# Nanobody substitutions against a Flavihumibacter thioredoxin domain-containing protein

The target is a thioredoxin domain-containing protein from Flavihumibacter: MKKLLFACILAGGLLPACDNSMKPRTSNSFEEMNQKNKLAGSALPSLQLVTIKNEAFDLASLKGKKVLVNLWASWCPPCLEEMPSLDRLYATMDTNKATIVLLNVDKDRKKGVEFALKNGIQSPVYFAEESLPSLFDVSGLPTSFIFNEKGELVDRLEGARDYNAPAYHEFFQ

The starting nanobody, numbered sequentially: EVQLVESGGGLVQAGGSLRLSCVASGIIINNGLMAWYRQPPGNERDWVATIARSDTNYADSVKGRFTVSRDNAKNTLYLQMNSLEPEDTATYYCWDSRSDIWGQGTLVTVSS

Co-folded model of the target and the binder:
Amino acid sequence: MKKLLFACILAGGLLPACDNSMKPRTSNSFEEMNQKNKLAGSALPSLQLVTIKNEAFDLASLKGKKVLVNLWASWCPPCLEEMPSLDRLYATMDTNKATIVLLNVDKDRKKGVEFALKNGIQSPVYFAEESLPSLFDVSGLPTSFIFNEKGELVDRLEGARDYNAPAYHEFFQ
Amino acid sequence: EVQLVESGGGLVQAGGSLRLSCVASGIIINNGLMAWYRQPPGNERDWVATIARSDTNYADSVKGRFTVSRDNAKNTLYLQMNSLEPEDTATYYCWDSRSDIWGQGTLVTVSS
């Protein structure tokens, strides 16, 4: 779906028509996209996480690997729509070289845990034990961040997409 | 609206060279994951090359002959194609991860 880069939910109260005017956020979408691209100089941050089994994990410990950090919530339908593709991408990774971090942001962690178990999510699911770093202060879900093995930010990806596309497989191998 | 526009295709004899361009508008392409794909006549679209920041990767069939690069000042992704073979005949497409869109493509025909 090449034409649907932004959800039409941005303009609040304007849902009756998404026809001849983009109904983006109240700010200029081009400037917002370019502002987000300026974050490309950011690095993989330290962040204390836990697994579903409450095993401690520091996000920064993944330096040396290519990392996809996906911010998602159990109440976020587009997040859920893309998860099968994240699982297919994860299934081909050499976990010594690359991984996916499904960072759940439900305010009630129990809902995120219950959802992950019920739906058989194959990619690794994590929960934050502290406030998220500013890099992960996102305006919408899903949002993904791709880091190279030097911990450098490659992309900030807003909205659902097909992570099973060949270019992602080639990057993460 | 984000757009990717490929150009630089054409007819070239085997052994020749072409440089494809993909000009982006509506997005700044710095550092992001981008790729070239190609679709040979009557076939599926195949991956050709990927660039992420300065890291590049290539399909085995083009390795050593093709070079992907980008010029951030011109907001343009390039594919330098050398030692072209008839098997390189295809429509070449640019793809950008952030916008998740494709260009309209540029046709490359390599004759014997």

Every structure and effect described here is a computed prediction, and none has been tested experimentally.

## CDR2 and its neighbors

R53G likely disfavors complex formation, and strongly, compared with the starting design, our first template. The CDR2 arginine forms a salt bridge with target E152, hydrogen-bonds to the L153 backbone and lies against V154. Glycine keeps none of this, and the framework's W47 reaching target P166 is apparently too little compensation.

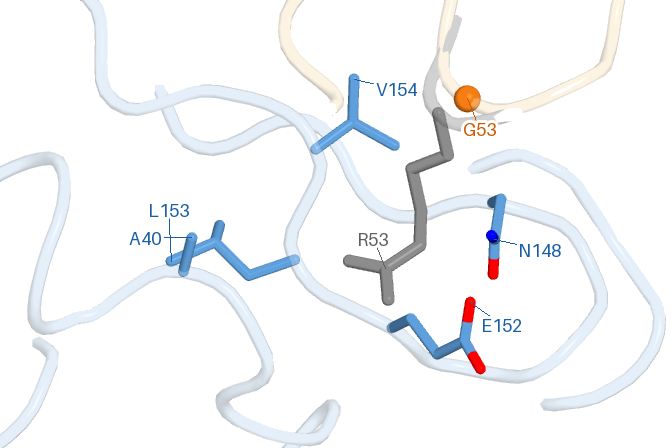
R53G near target E152, L153 and V154, with the old side chain gray, the new one orange and target residues blue. Only one of the repeated predictions is pictured each time, with dashes for its possible hydrogen bonds; the discussion ignores those that don't recur across predictions.

The predicted binding outlook for A35R/A52L/R53N is negative. The nanobody docks differently: in CDR1, R35 hydrogen-bonds to the backbone of target Y90 and M93, while L52 in CDR2 abandons target F171 for D87, R88 and A91. N53 finds no lasting partner. Larger side chains at 35 and 52 may not fit the original site, though the loss of R53 could also contribute.

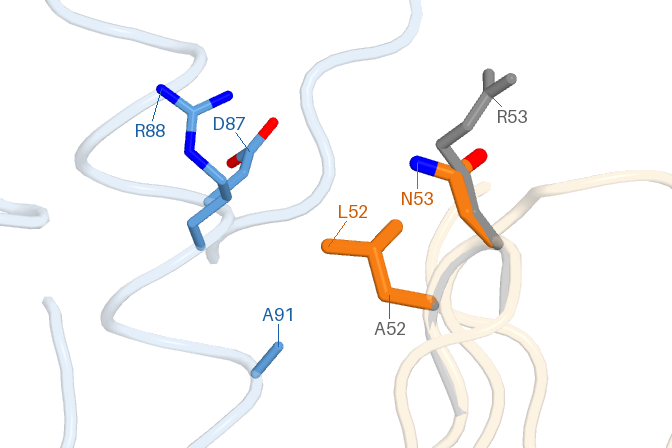
A52L/R53N near target D87, R88 and A91, with the old binder superposed on the new pose.

When I28S/A52P/I101V is modeled, the complex is greatly destabilized. No reliable pose emerges. In the template, I28 of CDR1 touches target N34, A52 rests on target F171, and I101 of CDR3 has no regular partner. Proline could distort CDR2, but the three effects cannot be separated.

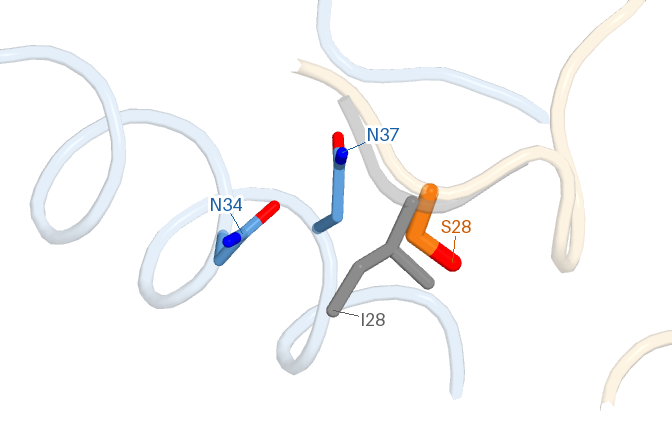
I28S near target N34 and N37, with the mutant superposed on the template's pose.

G32R/I101W is predicted to disfavor complex formation markedly. In place of a CDR1 glycine that grazes target V154 and D155, arginine reaches L39 and forms a salt bridge with D155; W101 stays out of contact. However, binder L33 loses its backbone hydrogen bond to that aspartate, and binder R98 stops packing against it. The new charge pair may come at the expense of a close main-chain fit.

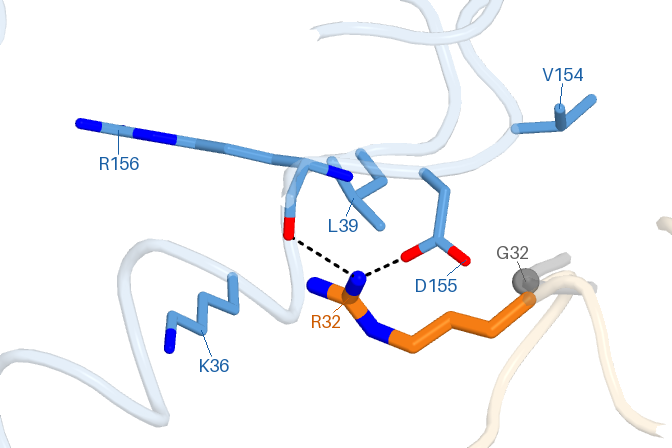
G32R among target L39, V154, D155 and R156.

For I27V/A52V/S99A, the computed binding outlook is strongly negative. Valine at 52 adds target V154 to the existing F171 contact, while V27 in CDR1 and A99 in CDR3 hold nothing. Around them, binder L33 loses its packing against target F171, Y37 against A167, and R53 against E152. I suspect the branched valine crowds its neighbors, although it is not tested alone.

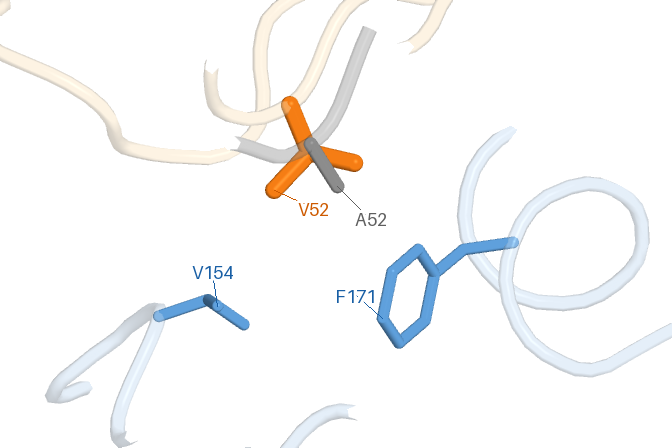
A52V beside target V154 and F171.

When N57K is modeled, the complex is stabilized. The CDR2 asparagine only brushes target E170, whereas lysine lies along it and hydrogen-bonds to the backbone of E170 and Q173. Binder W47 also picks up target P166. Carbonyls near the end of a helix are good partners for a lysine amine, which probably outweighs the nearby positive charge of target K66. This mutant becomes the template.

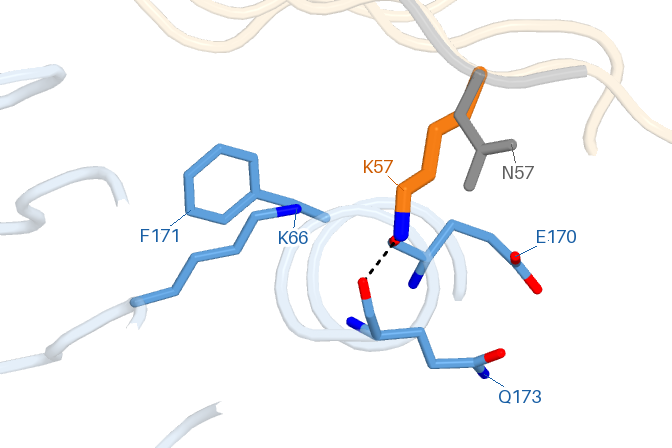
N57K with target K66, E170, F171 and Q173.

## CDR1 and the target strand at V154 and D155

L33N likely disfavors complex formation severely. The CDR1 leucine sits against target Y168 and F171 while its backbone hydrogen-bonds to D155; with asparagine, the model cannot place the nanobody with confidence. The two residues are similar in size, so the likely problem is burying a polar amide against aromatic rings.

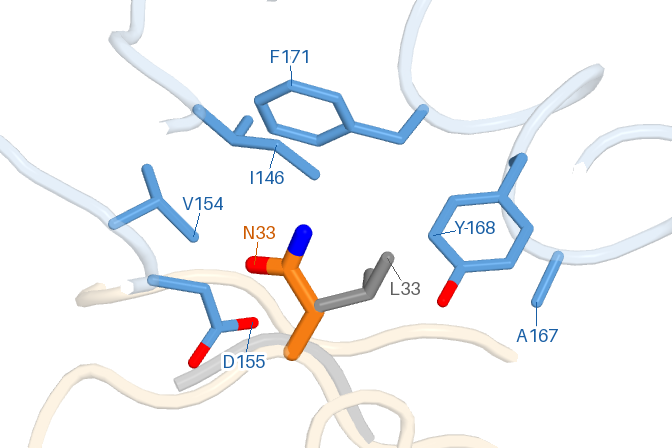
L33N near target D155, Y168 and F171, with the mutant superposed on the template's pose.

G26A/N30L has a negative predicted binding outlook. Neither CDR1 position engages the target consistently, before or after substitution. The contacts offer no explanation, though an effect on loop shape is possible.

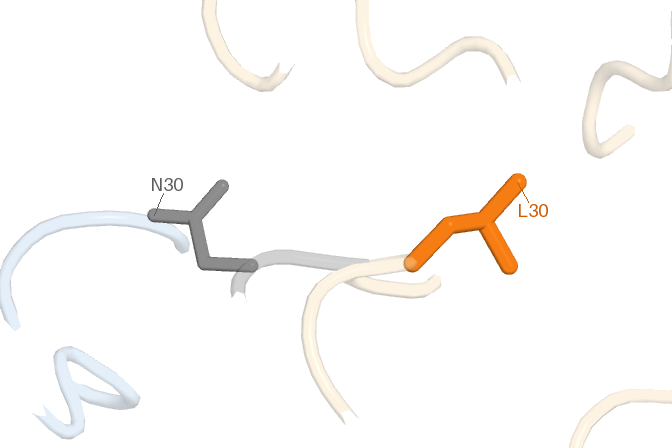
N30L, with the old binder superposed on the new pose and no target residue close enough to draw.

Modeling L33I/A52G/T56I gives a more stable complex. Isoleucine at 33 keeps the backbone bond to target D155 and the contacts with Y168 and F171, and adds I146 and V154. G52 withdraws to a light touch on target V154 and F171, and I56 in CDR2 remains free. Elsewhere, binder T50 gains target A167 and R98 loses L157. Removing the methyl at 52 may let I33 settle into the hydrophobic patch, but this mutant cannot apportion the credit. All three substitutions pass into the template.

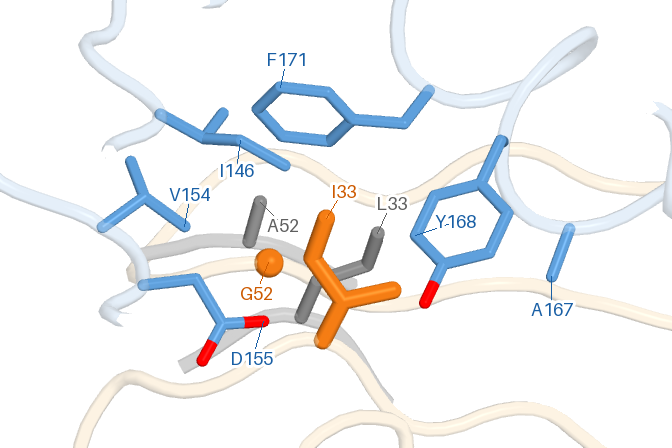
L33I/A52G against target I146, V154, D155, Y168 and F171.

N31F/R53G is predicted to favor complex formation. The CDR1 asparagine only skims target A40 and V154, but phenylalanine spreads across L39 and the stretch from L153 to R156. Glycine at 53 gives up the salt bridge to target E152 and the hydrogen bonds to the A40 and L153 backbone, and binder I33 trades packing on target Y168 for D155.

R53G alone was very costly in the starting design. Here the aromatic ring plausibly takes over the hold on target L153 and V154, although the intervening substitutions may also matter. Both changes join the template.

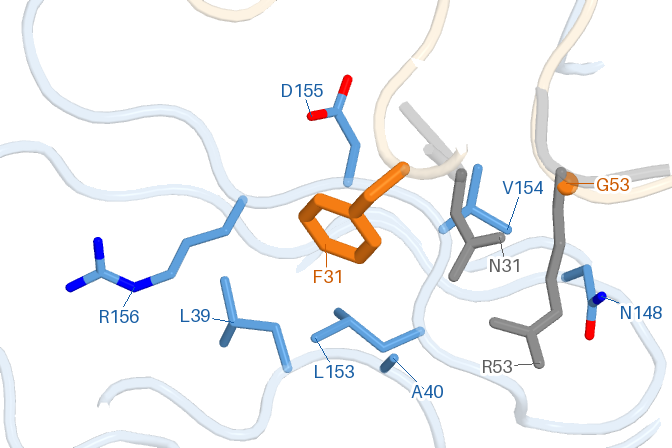
N31F/R53G along target L39, A40 and L153 to R156.

The modeled binding outlook for the reversion G52A is negative. The restored methyl meets target F171, and binder I33 regains target Y168 but loses I146. This single substitution supports the idea that empty space at 52 lets the isoleucine seat better. The template keeps its glycine.

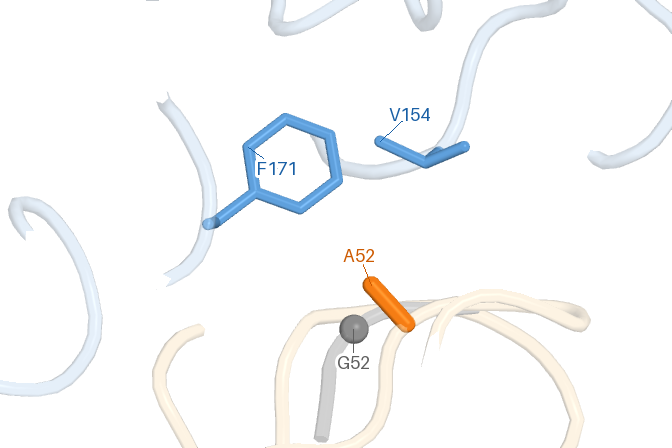
G52A next to target V154 and F171.

## The K66 edge and the surroundings of V154

When F31H/D55G/S97K is modeled, the complex is severely destabilized. There is no dependable pose to inspect. In the template, F31 covers target L39 and L153 to R156, D55 of CDR2 pairs with target K66, and S97 of CDR3 hydrogen-bonds to target D155 and R161 while touching Y168. A more polar ring, a missing charge or a long lysine in a serine's place could each be responsible.

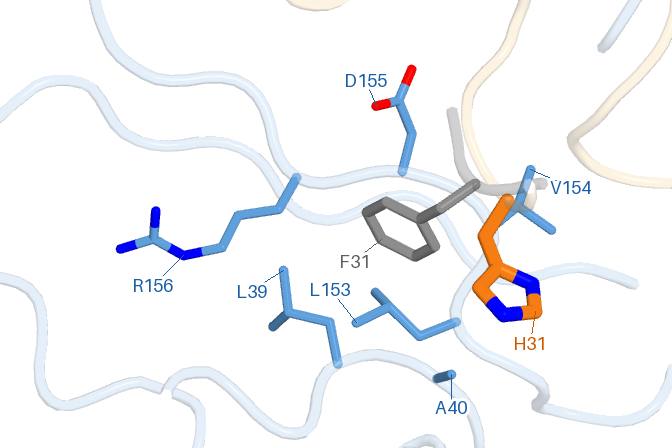
F31H near target L39 and L153 to R156, with the mutant superposed on the template's pose.

I33V/D55F likely disfavors complex formation by a wide margin. Valine keeps the backbone bond to target D155 and still touches F171, but falls short of I146. F55 lies against target K66, E170 and F171 at the cost of the K66 salt bridge. Binder K57 swaps its bond to the target E170 backbone for a salt bridge with that residue. The shortened hydrophobic side chain and the lost acid are both reasonable suspects.

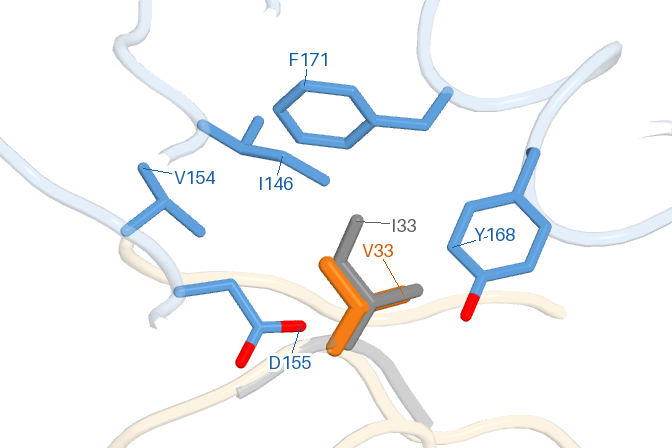
I33V facing target I146, V154, D155, Y168 and F171.

For F31V, the predicted binding outlook is negative. Valine only grazes target V154, leaving the rest of the phenylalanine's footprint, from L39 to R156, uncovered. This isolates the ring's contribution and suggests that the site needs a broad side chain as well as a hydrophobic one.

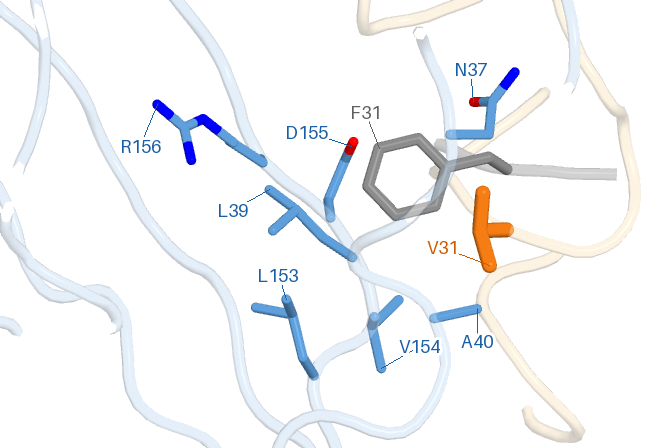
F31V near target L39 and L153 to R156.

When I28V/D55E is modeled, the complex is essentially unaffected. V28 picks up target K36, where the template's isoleucine has no consistent partner. Glutamate at 55 preserves both the salt bridge to target K66 and the uncomfortable proximity of E149. Either acid seems to serve at this edge, and the template stays as it is.

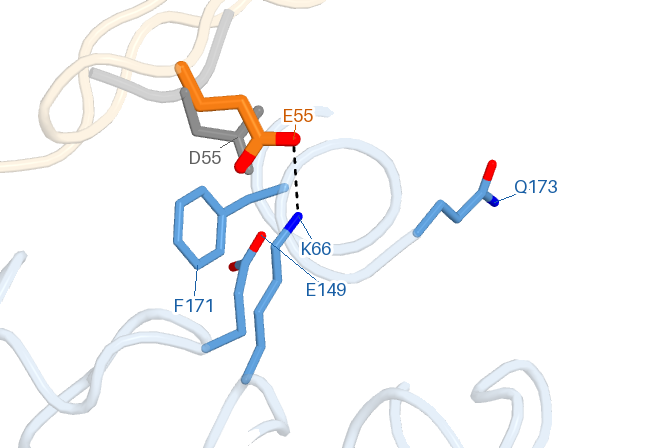
D55E with target K66, E149, F171 and Q173.

G52Y is expected to disfavor complex formation strongly. Tyrosine contacts target F171, which glycine only brushes, but binder D55 loses its salt bridge to target K66. As with alanine, touching F171 from this position brings no net benefit, and the much larger ring probably pushes CDR2 out of place.

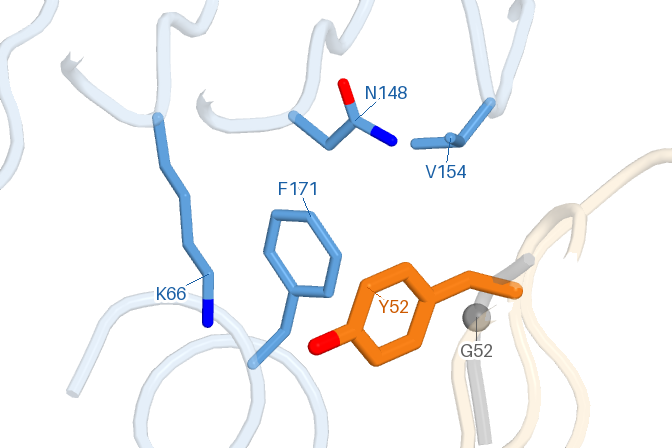
G52Y among target K66, N148, V154 and F171.

G32F/R98Y has a strongly negative computed binding outlook. The template's G32 makes a main-chain hydrogen bond with target V154; F32 loses it and contacts target N37 instead. Binder F31 also shifts to N37, leaving target L39, L153 and V154. In CDR3, Y98 reaches target M33 and bonds through the backbone to R161, replacing the arginine's loose contacts. Both mutants with a large residue at 32 disturb main-chain bonding to this strand, which suggests that glycine permits the close approach, though neither changes 32 alone.

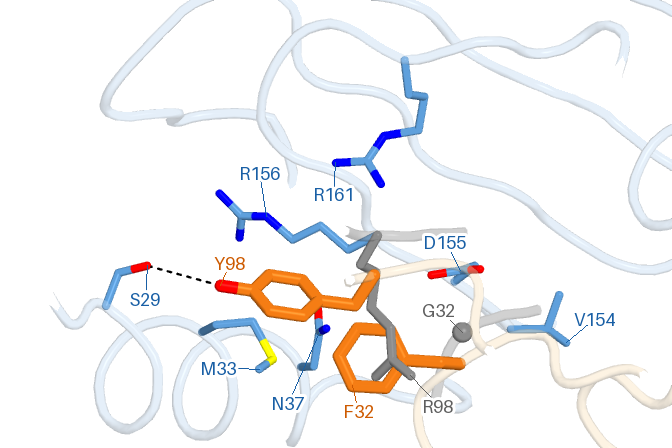
G32F/R98Y near target M33, N37, V154, D155 and R161.

When A35F/G53T is modeled, the complex is greatly destabilized. The mutant finds no convincing pose. In the template, A35 just touches target A167 and G53 just touches target V154. Position 35 may lack room for a ring, consistent with the altered docking of the mutant carrying R35, but threonine at 53 could share the blame.

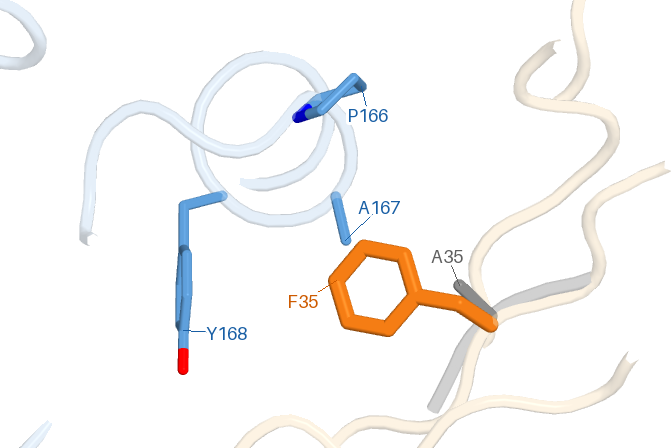
A35F near target P166, A167 and Y168, with the mutant superposed on the template's pose.

## The interface as a whole

The best design carries N31F/L33I/A52G/R53G/T56I/N57K. It is predicted to bind far better than the starting nanobody, with a confidently modeled interface.

Its sequence is: EVQLVESGGGLVQAGGSLRLSCVASGIIINFGIMAWYRQPPGNERDWVATIGGSDIKYADSVKGRFTVSRDNAKNTLYLQMNSLEPEDTATYYCWDSRSDIWGQGTLVTVSS

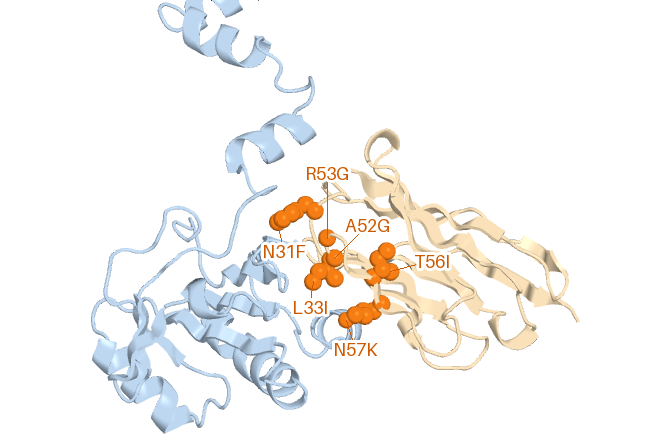
The final complex, with the target pale blue, the binder pale orange and side chains that differ from the start as orange spheres.

The predictions favor a binder that lays CDR1 closely against target V154 and D155. That means a broad hydrophobic ring at 31 to cover L39 and L153 to R156, glycine at 32 bonding to the strand, and a hydrophobic residue at 33, such as isoleucine, long enough to reach I146 and F171. In CDR2 they favor glycine at 52, an acid at 55 facing target K66, and lysine at 57 for the backbone of target E170 and Q173.

The binder's aromatic Y37, W47 and W95 cover the target helix from P166 to E170, and S97 hydrogen-bonds to target D155 and R161. The aromatics are never varied and S97 only in combination, so the case for keeping them rests mainly on their contacts.

The models argue against a polar residue at 33, a small one at 31, any side chain at 52 and, more tentatively, bulk at 32 or 35. Removing R53 looks safe only when something else holds the same strand. On this target, a new contact is seldom predicted to pay if it displaces the neighboring ones.